Q: One tyrosine on this target, a short-chain dehydrogenase from Ditrysia, meets five binder side chains at once. Which residue is it, and what surrounds it?
Target sequence: MWLVWLLLGMILIKTYNKITNGKCYSDKVMSGKVVIVTGGNSGIGYQTALELARRGAKVILGCRDEERGQNAVQSIIKKTKNRSVRYMHLDLSSFASVRKFVEDFKNSEAKLDILINNAGASGVHRDKTEDGLIRDMQVNHFGPFLLTVLLTPLLKKSAPSRIIIVTSTLHRFGTISDLNSPHSFMRTYCDSKLCNILFSNELARRLEDSDVSVNSLHPGHVNTSFYKATILEKLRTMILYTFFKNPIEGAQTSLFLAISDDCDHITGGYFVDCKEGYMGMKARNEDLAAKLWEMSEQMVGLKPEEAI
Starting binder, a 70-residue minibinder: MIGNGKLRKPTKQEAEDFFSALGSALEDYAIEFREHRERAERSGDPTELIRWLPQAARELRDFALYIALN

The predicted pose of the binder on its target:
């Protein structure tokens, strides 16, 4: 009997979450827009790229794995009938790869309307990269920092344009002290998400005299796991299904920031469920954001002429 | 810490990082609560406090779930 009430309670919670999750309601057509989605081969990134392509955008998937990237491209083309979708190699754990990506992009595209920094890693890879940095900190922050800074001149030239930075509610549990040490996977991840929102806020300030908007978001907790049959795994699966978004629901805030006219005048915002949310106190600290920016410039070896 | 369905004892560093992060966040939540409460008192409008509280609760829940499921 209590199992029936537990299942009913979980169904009610799931239904409530489905009804109340934020949704992008814009009908805007994206023809003529050029978009980069990092990590666009799977999960939220894939669903974001798919919908932008469905609306007619030219979508470049910046991904490390060519096979998965090309499979995603072919899937998107098949589903949308939009052939203006392509893969470009991007390894955010390699500054050389980031610089090559930017040069190749500039040689093949005359503008960039929307940059979506969606790629992210879980924090479990804390080995040092070829650049001497903790791998998942580089993937989540230093790589995207370099990518975005190097693309900023083109984004300014393409204005009005938009920069979208996927962060997490877990930014509240991060710190920027000692970013390049092999901490626990949780600390590495949380620290990197605080870096994302600090970077977003500082970039928005540095671009305030341009028509380039910079906004961050928390997409919700998104279930992308394949489930196993054991009793314990079945309980875990039921919890994930009940409380977590699917990837389509997870893409909605990214789509809102990319597409909606309601965002035209907003920069430096943090969004949850297609609405402005409350960022953590550390994320609001402008001195901390400026300190992270200067540290990041040094860590990526930014040239003086590349500075914003 | 739970990784991909394997239960294991957390390392000392994992435990220290967890309690440090939680402690720091709780201090921040206390400051933020006072800020929202004081703003509501000055304005006579509790709208921002009422909107903030459920979000703060969800954030703490999400942290606990992240730890339990990863």
């Amino acid at each position: 009997m209590w199992l029936v009430w537990l299942l009913l309670g979980m169904i009610l919670i799931k239904t409530y979450n489905k009804i109340t999750n934020g949704k992008c309601y814009s009908d805007k057509v994206m023809s003529g827009k050029v978009v980069i989605v990092t990590g666009g081969n799977s999960g939220i990134g894939y669903q974001t790229a798919l919908e932008l392509a469905r609306r007619g955008a030219k979508v470049i998937l910046g991904c490390r794995d060519e096979e998965r990237g090309q499979n995603a491209v072919q899937s998107i083309i098949k589903k949308t009938k939009n052939r203006s979708v392509r893969y470009m190699h991007l390894d955010l754990s390699s500054f050389a790869s980031v610089r090559k990506f930017v040069e190749d992009f500039k040689n093949s595209e005359a503008k960039l309307d929307i940059l979506i920094n969606n790629a992210g890693a879980s924090g479990v890879h804390r080995d040092k990269t070829e650049d001497g940095l903790i791998r998942d900190m580089q993937v989540n922050h230093f790589g995207p920092f370099l990518l975005t800074v190097l693309l900023t001149p083109l984004l300014k030239k393409s204005a009005p344009s938009r920069i979208i930075i996927v962060t997490s509610t877990l930014h509240r549990f991060g710190t920027i002290s000692d970013l390049n040490s092999p901490h626990s996977f949780m600390r590495t991840y949380c620290d990197s998400k605080l870096c994302n929102i600090l970077f977003s806020n500082e970039l928005a300030r540095r671009l305030e005299d341009s028509d380039v908007s910079v906004n961050s978001l928390h997409p919700g907790h998104v279930n992308t796991s394949f489930y196993k049959a054991t009793i314990l795994e079945k309980l875990r699966t039921m919890i994930l299904y009940t409380f977590f978004k699917n990837p389509i629901e997870g893409a909605q805030t990214s789509l809102f920031l990319a597409i909606s006219d309601d965002c035209d005048h907003i920069t430096g915002g943090y969004f949850v469920d297609c609405k402005e949310g409350y960022m953590g106190m550390k994320a609001r600290n402008e001195d901390l954001a400026a300190k992270l920016w200067e540290m990041s410039e040094q860590m990526v070896g930014l040239k003086p002429e590349e500075a914003i | 810490m739970i990784g991909n369905g394997k239960l294991r004892k957390p390392t000392k560093q994992e435990a220290e990082d967890f309690f440090s992060a939680l402690g720091s966040a709780l201090e921040d939540y206390a400051i933020e609560f006072r800020e929202h409460r004081e703003r509501a008192e000055r304005s006579g409008d509790p709208t921002e406090l009422i909107r903030w509280l459920p979000q703060a609760a969800r954030e703490l829940r999400d942290f606990a779930l992240y730890i339990a499921l990863n």

A: It is Y278, in a loop of the target. The binder's H36, on its first helix, and E48, R51, W52 and Q55, on its second, all meet it. Nearby, the target offers positive charge: R172, K282 and R284 pair with the binder's acids E32, E59, D28 and E35. Further along is a greasy patch of L170, F173 and M186, where the binder's F63 sits. Both the structures and the effects on binding described here are computed by prediction models; none has been measured at the bench.

Q: Take E48Q + I67F + N70Q on the starting design. Is the variant predicted to be a tighter or a looser binder?

A: Tighter, by prediction, so all three changes are carried forward. On helix 2, E48 hydrogen-bonds to the target's Y278; Q48 keeps that bond and also lies against the ring. I67 rests on M186, while F67 makes only light contact with F185 and M186. In the end loop, N70 grazes F185 and Q70 sits more firmly against it. Losing a charge beside an aromatic ring may help at 48, but the three changes come together and the credit can't be divided.

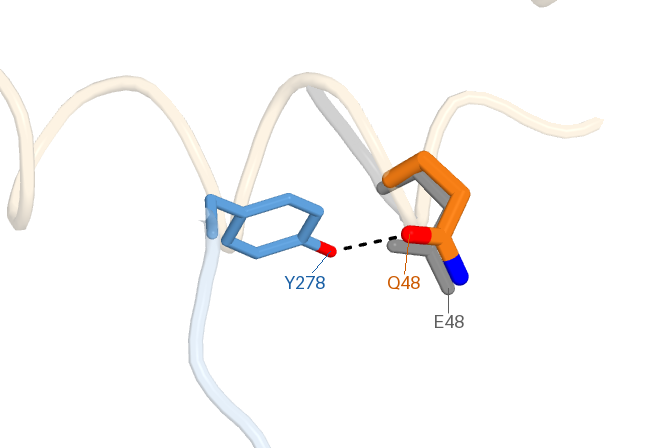
Close-up of E48Q beside the target's Y278, with the old side chain in gray, the new one in orange and the target in blue. Each close-up shows one of several predicted models, with close polar atoms joined by dashes; the discussion ignores those that don't recur across predictions.

Q: What does R58Q, added to that variant, do to the binder's predicted affinity?

A: It raises it, the model suggests, and R58Q joins the best design so far. Yet neither R58 nor Q58, on helix 2, has a steady contact with the target. Elsewhere D62 gains a hydrogen bond to T169, while E14 loses its contact with F185 and L69 loses a backbone hydrogen bond to R236. The contacts don't explain the gain. One possibility is that dropping a positive charge suits a site already rich in arginine and lysine.

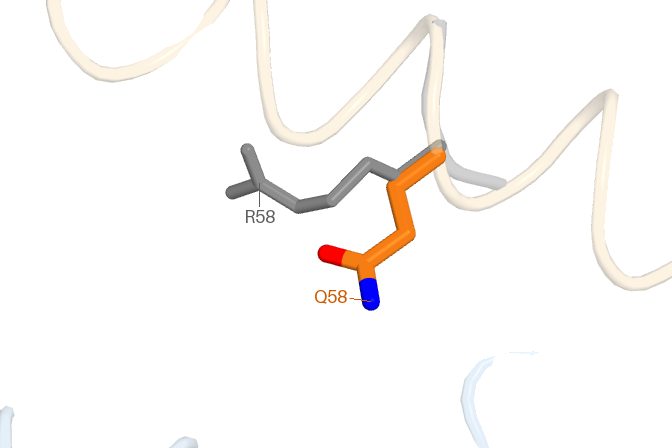
Close-up of R58Q, with no target residue near enough to be drawn.

Q: Does F63Y make the best design so far a better binder?

A: No, it's predicted to be no different, and F63 stays. In the middle of helix 2, F63 lies against the target's L170, F173, M186 and C190, and Y63 touches the same four. The ring is kept and only a hydroxyl is added, which probably explains the even result. D62 does lose its hydrogen bond to T169.

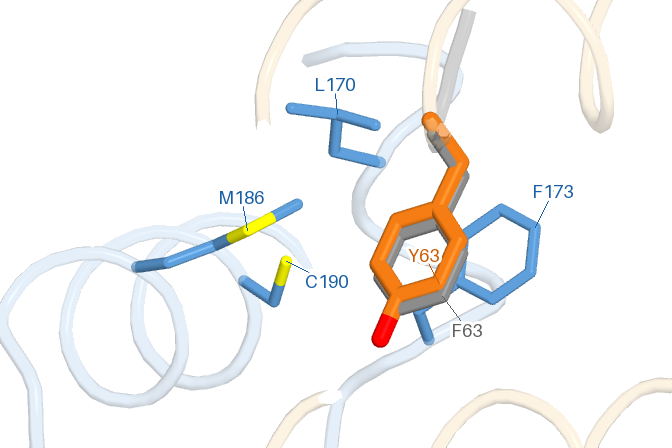
Close-up of F63Y among the target's L170, F173, M186 and C190.

Q: What happens to predicted binding with D28W + E32D + E35Y, three changes along helix 1?

A: It likely goes down, and by a large margin. In the best design so far, D28 forms a salt bridge with K282 and touches M281; E32 forms one with R172 and hydrogen-bonds to the backbone of M281; E35 forms one with R284. The model can't place the variant reliably, so its new contacts can't be read. Two of the changes swap an acid facing a basic residue for a neutral ring, a plausible cause, though the trio doesn't show which change matters most.

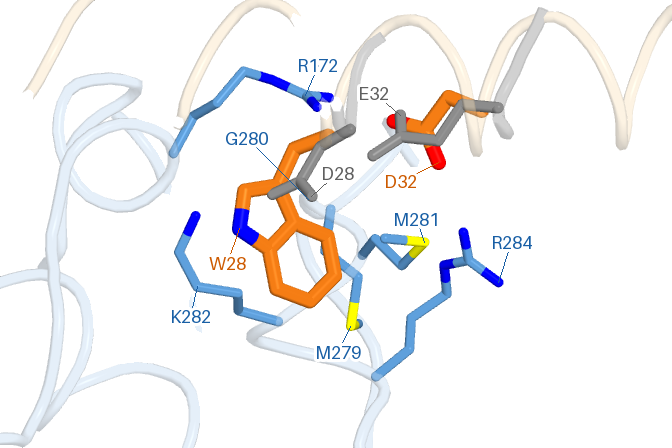
Close-up of D28W and E32D, with the variant laid onto the earlier design's pose, near the target's R172, M279, G280, M281, K282 and R284.

Q: Now D28N alone. Is it predicted to be tighter or looser than the best design so far?

A: Looser, according to the prediction, so D28 stays. N28 still touches M281, but the salt bridge with K282 is gone. Asparagine is close to aspartate in size and lacks its charge, so the lost charge pairing is the likely reason. F63 also loses its contact with C190.

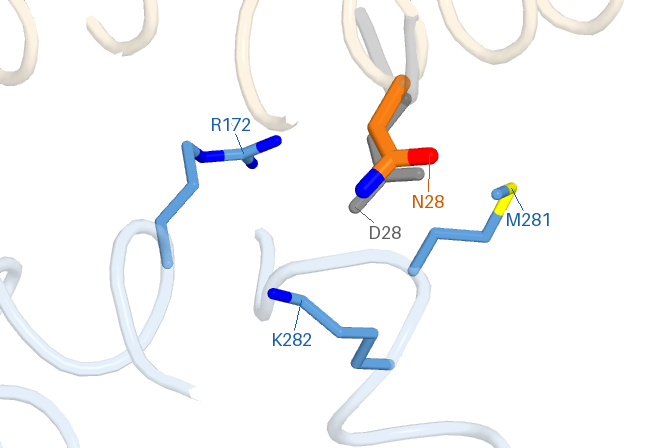
Close-up of D28N near the target's R172, M281 and K282.

Q: What does D62H, on helix 2, do to predicted affinity?

A: Nothing meaningful; it is expected to hold steady, and D62 is kept. D62 hydrogen-bonds to T169 and H221 and lies against H221. H62 keeps all of that and adds contact with L170. Histidine can also hydrogen-bond, which may be why the swap costs nothing.

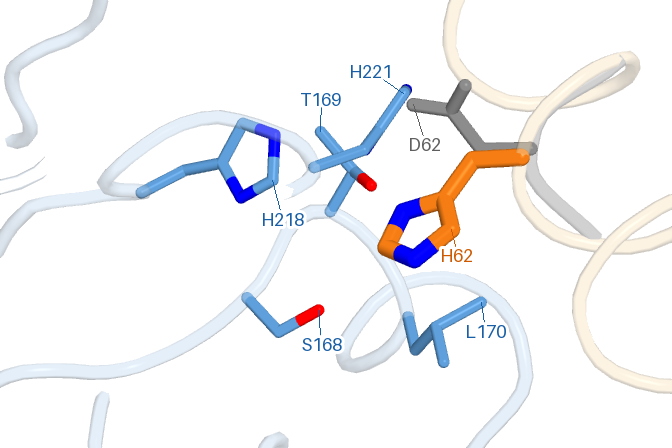
Close-up of D62H near the target's S168, T169, L170, H218 and H221.

Q: Does Y29D + E32A + E59Q make a better binder?

A: No, a much worse one by prediction. All three residues meet R172 in the best design so far: Y29 by a hydrogen bond and contact, E32 and E59 by salt bridges. D29 forms a new salt bridge there, but A32 touches only Y278 and Q59 merely grazes R172. The binder also shifts, and D17 trades its hydrogen bonds to S184 for a salt bridge with R187. One new acid probably doesn't make up for two lost ones, though the changes can't be separated.

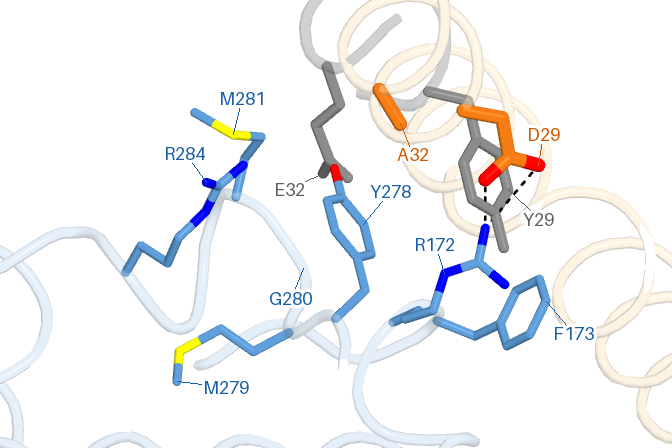
Close-up of E32A and Y29D near the target's R172, F173, Y278, M279, G280, M281 and R284.

Q: What happens to predicted binding with G5F + A25E + F63L?

A: It likely drops, again heavily. In the best design so far, G5 in the opening loop makes a backbone hydrogen bond to E233, A25 on helix 1 rests on F173, and F63 fills the patch around L170, F173, M186 and C190. The variant has no dependable placement. Putting a charged glutamate where a small alanine meets F173 is a likely problem, but any of the three could be responsible.

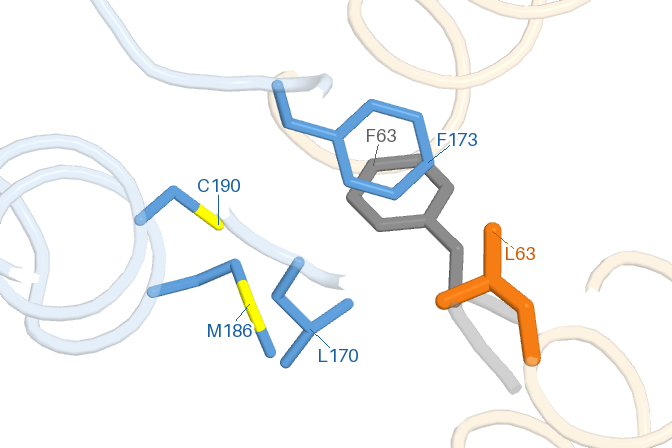
Close-up of F63L near the target's L170, F173, M186 and C190.

Q: F63W keeps an aromatic ring at 63. Is it predicted to be tighter or looser?

A: Looser, by a wide margin in the prediction. W63 still meets L170 and F173 but loses M186 and C190. At the other end of the site, Q13 lets go of H183 and D17 loses part of its hold on S184, while L69 gains L240. Tryptophan is bulkier than phenylalanine, and it seems too large for this patch.

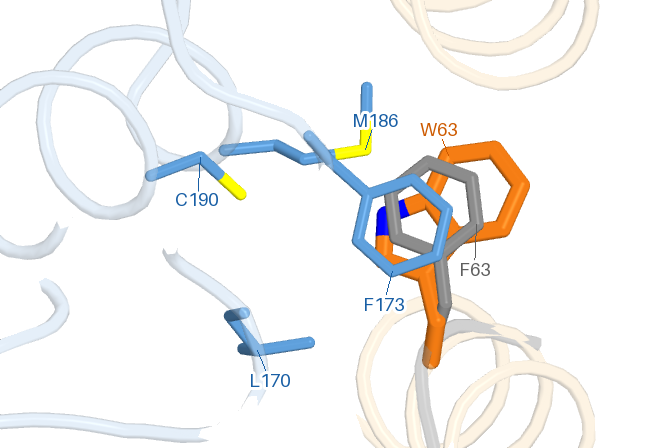
Close-up of F63W near the target's L170, F173, M186 and C190.

Q: What does N4S, in the opening loop, do to predicted affinity?

A: Nothing meaningful is expected, and N4 stays. N4 only brushes K228 and E233; S4 only brushes R236, while its neighbor G3 gains a backbone hydrogen bond to R236. A polar residue at the edge gives way to a smaller one, so little is at stake.

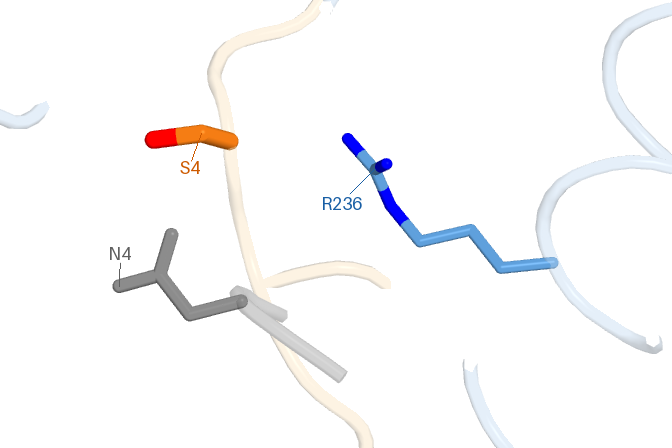
Close-up of N4S near the target's R236, with the old binder laid onto the new pose.

Q: Does Q13E, near the start of helix 1, make a better binder?

A: No, the prediction sees no difference. Q13 lies against H183. E13 instead forms a salt bridge with R126, hydrogen-bonds to the backbone of S184 and touches S184. E14 also gains F185, and Y66 a hydrogen bond to the backbone of S122. The contacts look richer, yet the ranking doesn't move, and they don't explain why.

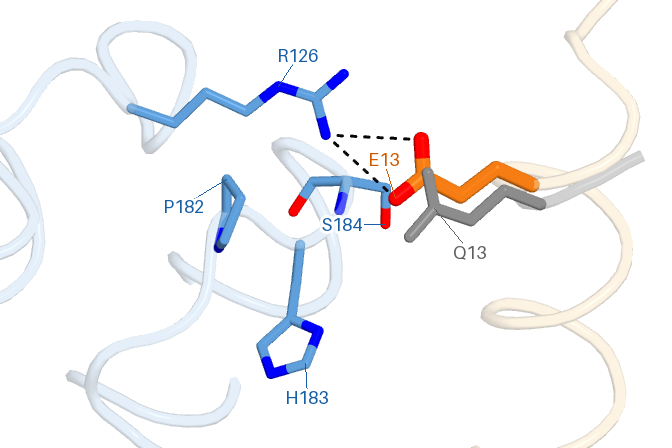
Close-up of Q13E near the target's R126, P182, H183 and S184.

Q: What happens to predicted binding with L7F + D28Q + E32L?

A: It likely goes down a long way. L7 only grazes L232, while D28 and E32 hold K282 and R172 through salt bridges. The variant can't be placed with confidence. Both acids become uncharged, which probably hurts, and the loss at 28 agrees with D28N on its own. The shares of E32L and L7F remain unknown.

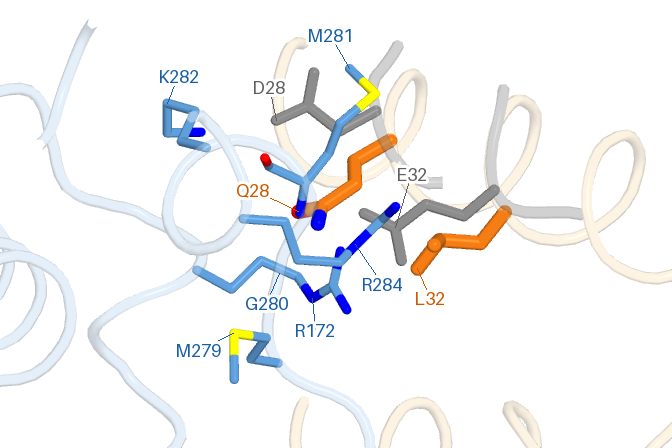
Close-up of D28Q and E32L, with the variant laid onto the earlier design's pose, near the target's R172, M279, G280, M281, K282 and R284.

Q: Is D17E + Q48E + Y66Q predicted to be tighter or looser?

A: Neither; predicted affinity matches the best design so far. E17 keeps D17's hydrogen bonds to S184, adds one to H183 and forms a salt bridge with R187. Q48E restores the starting residue, which now only grazes Y278. Q66 keeps L170 and M186 but loses F185 and Y189. Gains at 17 may offset losses at 48 and 66, though the trio can't prove it.

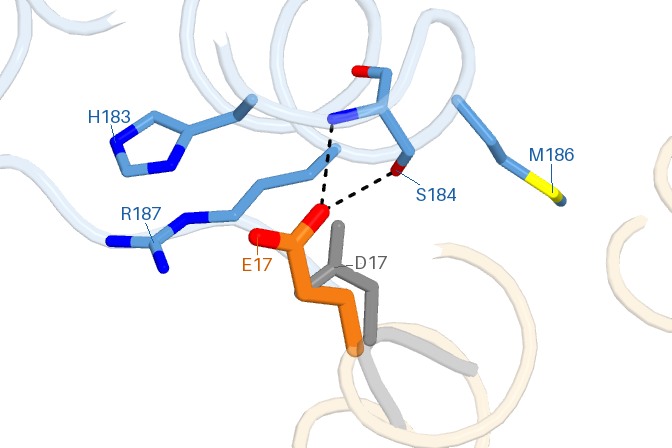
Close-up of D17E near the target's H183, S184, M186 and R187.

Q: What does G5R + E32V + Q48S do to predicted affinity?

A: It lowers it sharply. G5 gives up its place beside E233, E32 its charge facing R172, and Q48 the longer side chain that meets Y278. No trustworthy placement emerges, so the new contacts are unknown. Valine can't pair with an arginine, which is one likely cause among three changes.

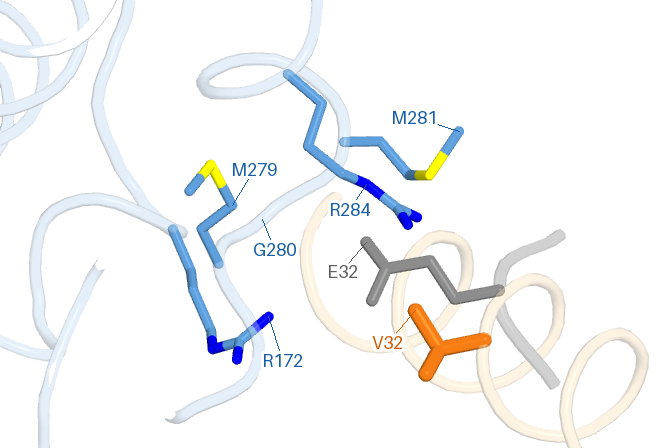
Close-up of E32V near the target's R172, M279, G280, M281 and R284.

Q: Does L7Q + E32N + L69E make a better binder?

A: No, a far worse one, the model predicts. L7 and L69 make only light contacts, L7 with L232 and L69 with R236, L240 and F244. E32 is the strongly engaged one, and asparagine lacks its charge. That may be the main loss, but the placement is unreliable and the changes aren't separated.

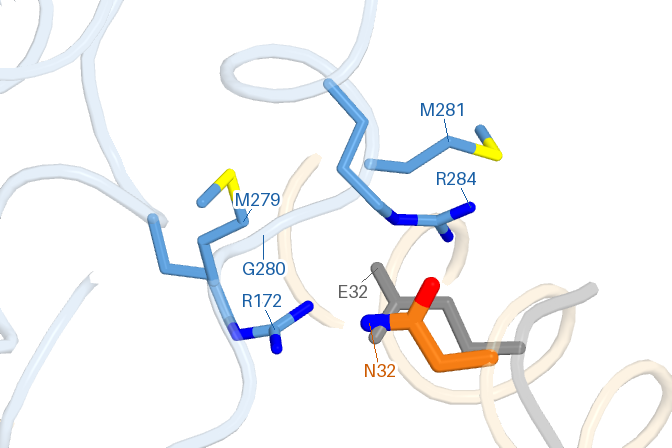
Close-up of E32N, with the variant laid onto the earlier design's pose, near the target's R172, M279, G280, M281 and R284.

Q: What happens to predicted binding with E32S + F63I + L65M?

A: It likely falls steeply. Serine removes the charge facing R172, isoleucine removes the ring among L170, F173, M186 and C190, and L65 only brushes I239 and F243 to begin with. With no reliable placement, the likely suspects are 32 and 63, together or singly.

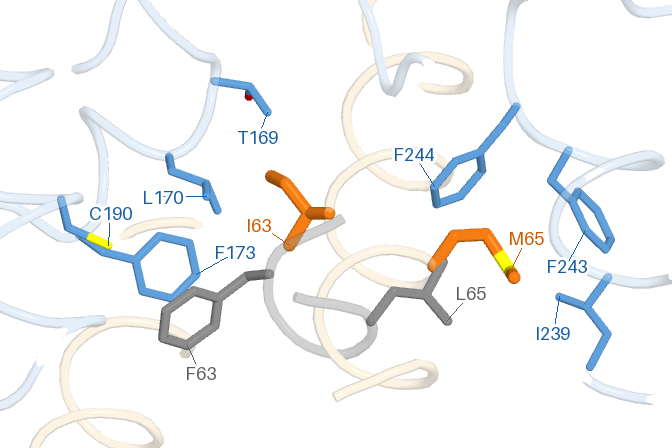
Close-up of F63I and L65M near the target's T169, L170, F173, C190, I239, F243 and F244.

Q: And I2V, in the opening loop: tighter or looser, by prediction?

A: Neither; predicted affinity is unchanged, and I2 stays. I2 lightly touches L232, R236 and I239, while V2 lightly touches V222 and S225. One small greasy residue replaces another where contact is slight, so an even result is unsurprising.

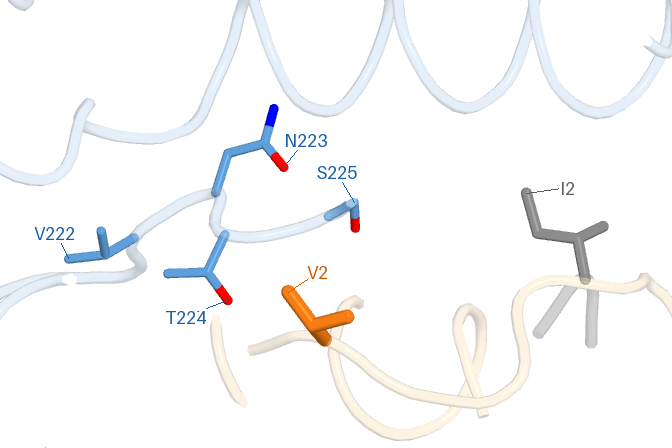
Close-up of I2V near the target's V222, N223, T224 and S225, with the old binder laid onto the new pose.

Q: Which design ends up best?

A: The starting design with E48Q + I67F + N70Q + R58Q, which is predicted to bind better than the start.
Final sequence: MIGNGKLRKPTKQEAEDFFSALGSALEDYAIEFREHRERAERSGDPTQLIRWLPQAAQELRDFALYFALQ

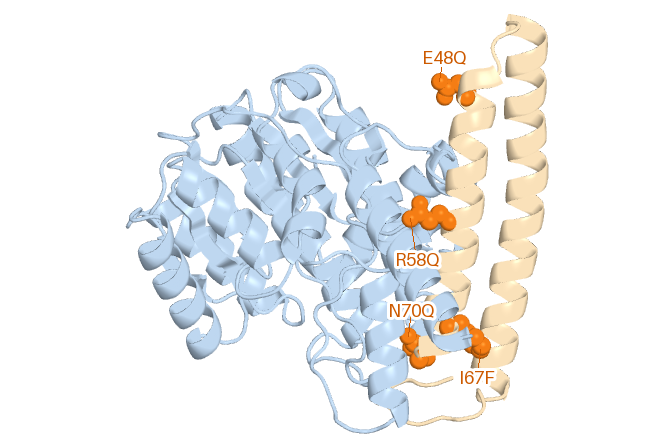
The whole final complex, with the target in pale blue, the binder in pale orange and the changed side chains as orange spheres.

Q: What, then, does this target want from a binder?

A: The predictions favor acids on helix 1 facing the target's basic residues. D28, opposite K282, has the clearest case, since removing its charge alone weakens predicted binding. E32, opposite R172 and M281, looks just as important: all six replacements tried there sit in variants that fall far behind, but always alongside other changes. E35 and E59 make similar salt bridges, with only combined evidence behind them.

At 63, the predictions favor a ring of phenylalanine's size. Tyrosine does as well, tryptophan is much worse, and leucine and isoleucine appear only in failing combinations. Around Y278, a polar side chain such as Q48 fits alongside R51, W52 and Q55, though glutamate at 48 is tolerated within a trio. At 58, glutamine is favored over arginine for reasons the contacts don't show.

Positions 2, 4, 13 and 62 accept the single swaps tried, so they promise less. What to avoid is neutralizing the acids that face arginine and lysine, or overfilling the patch around F63. Putting a charge at A25 or a bulky residue at G5 is also risky, though neither is tested alone.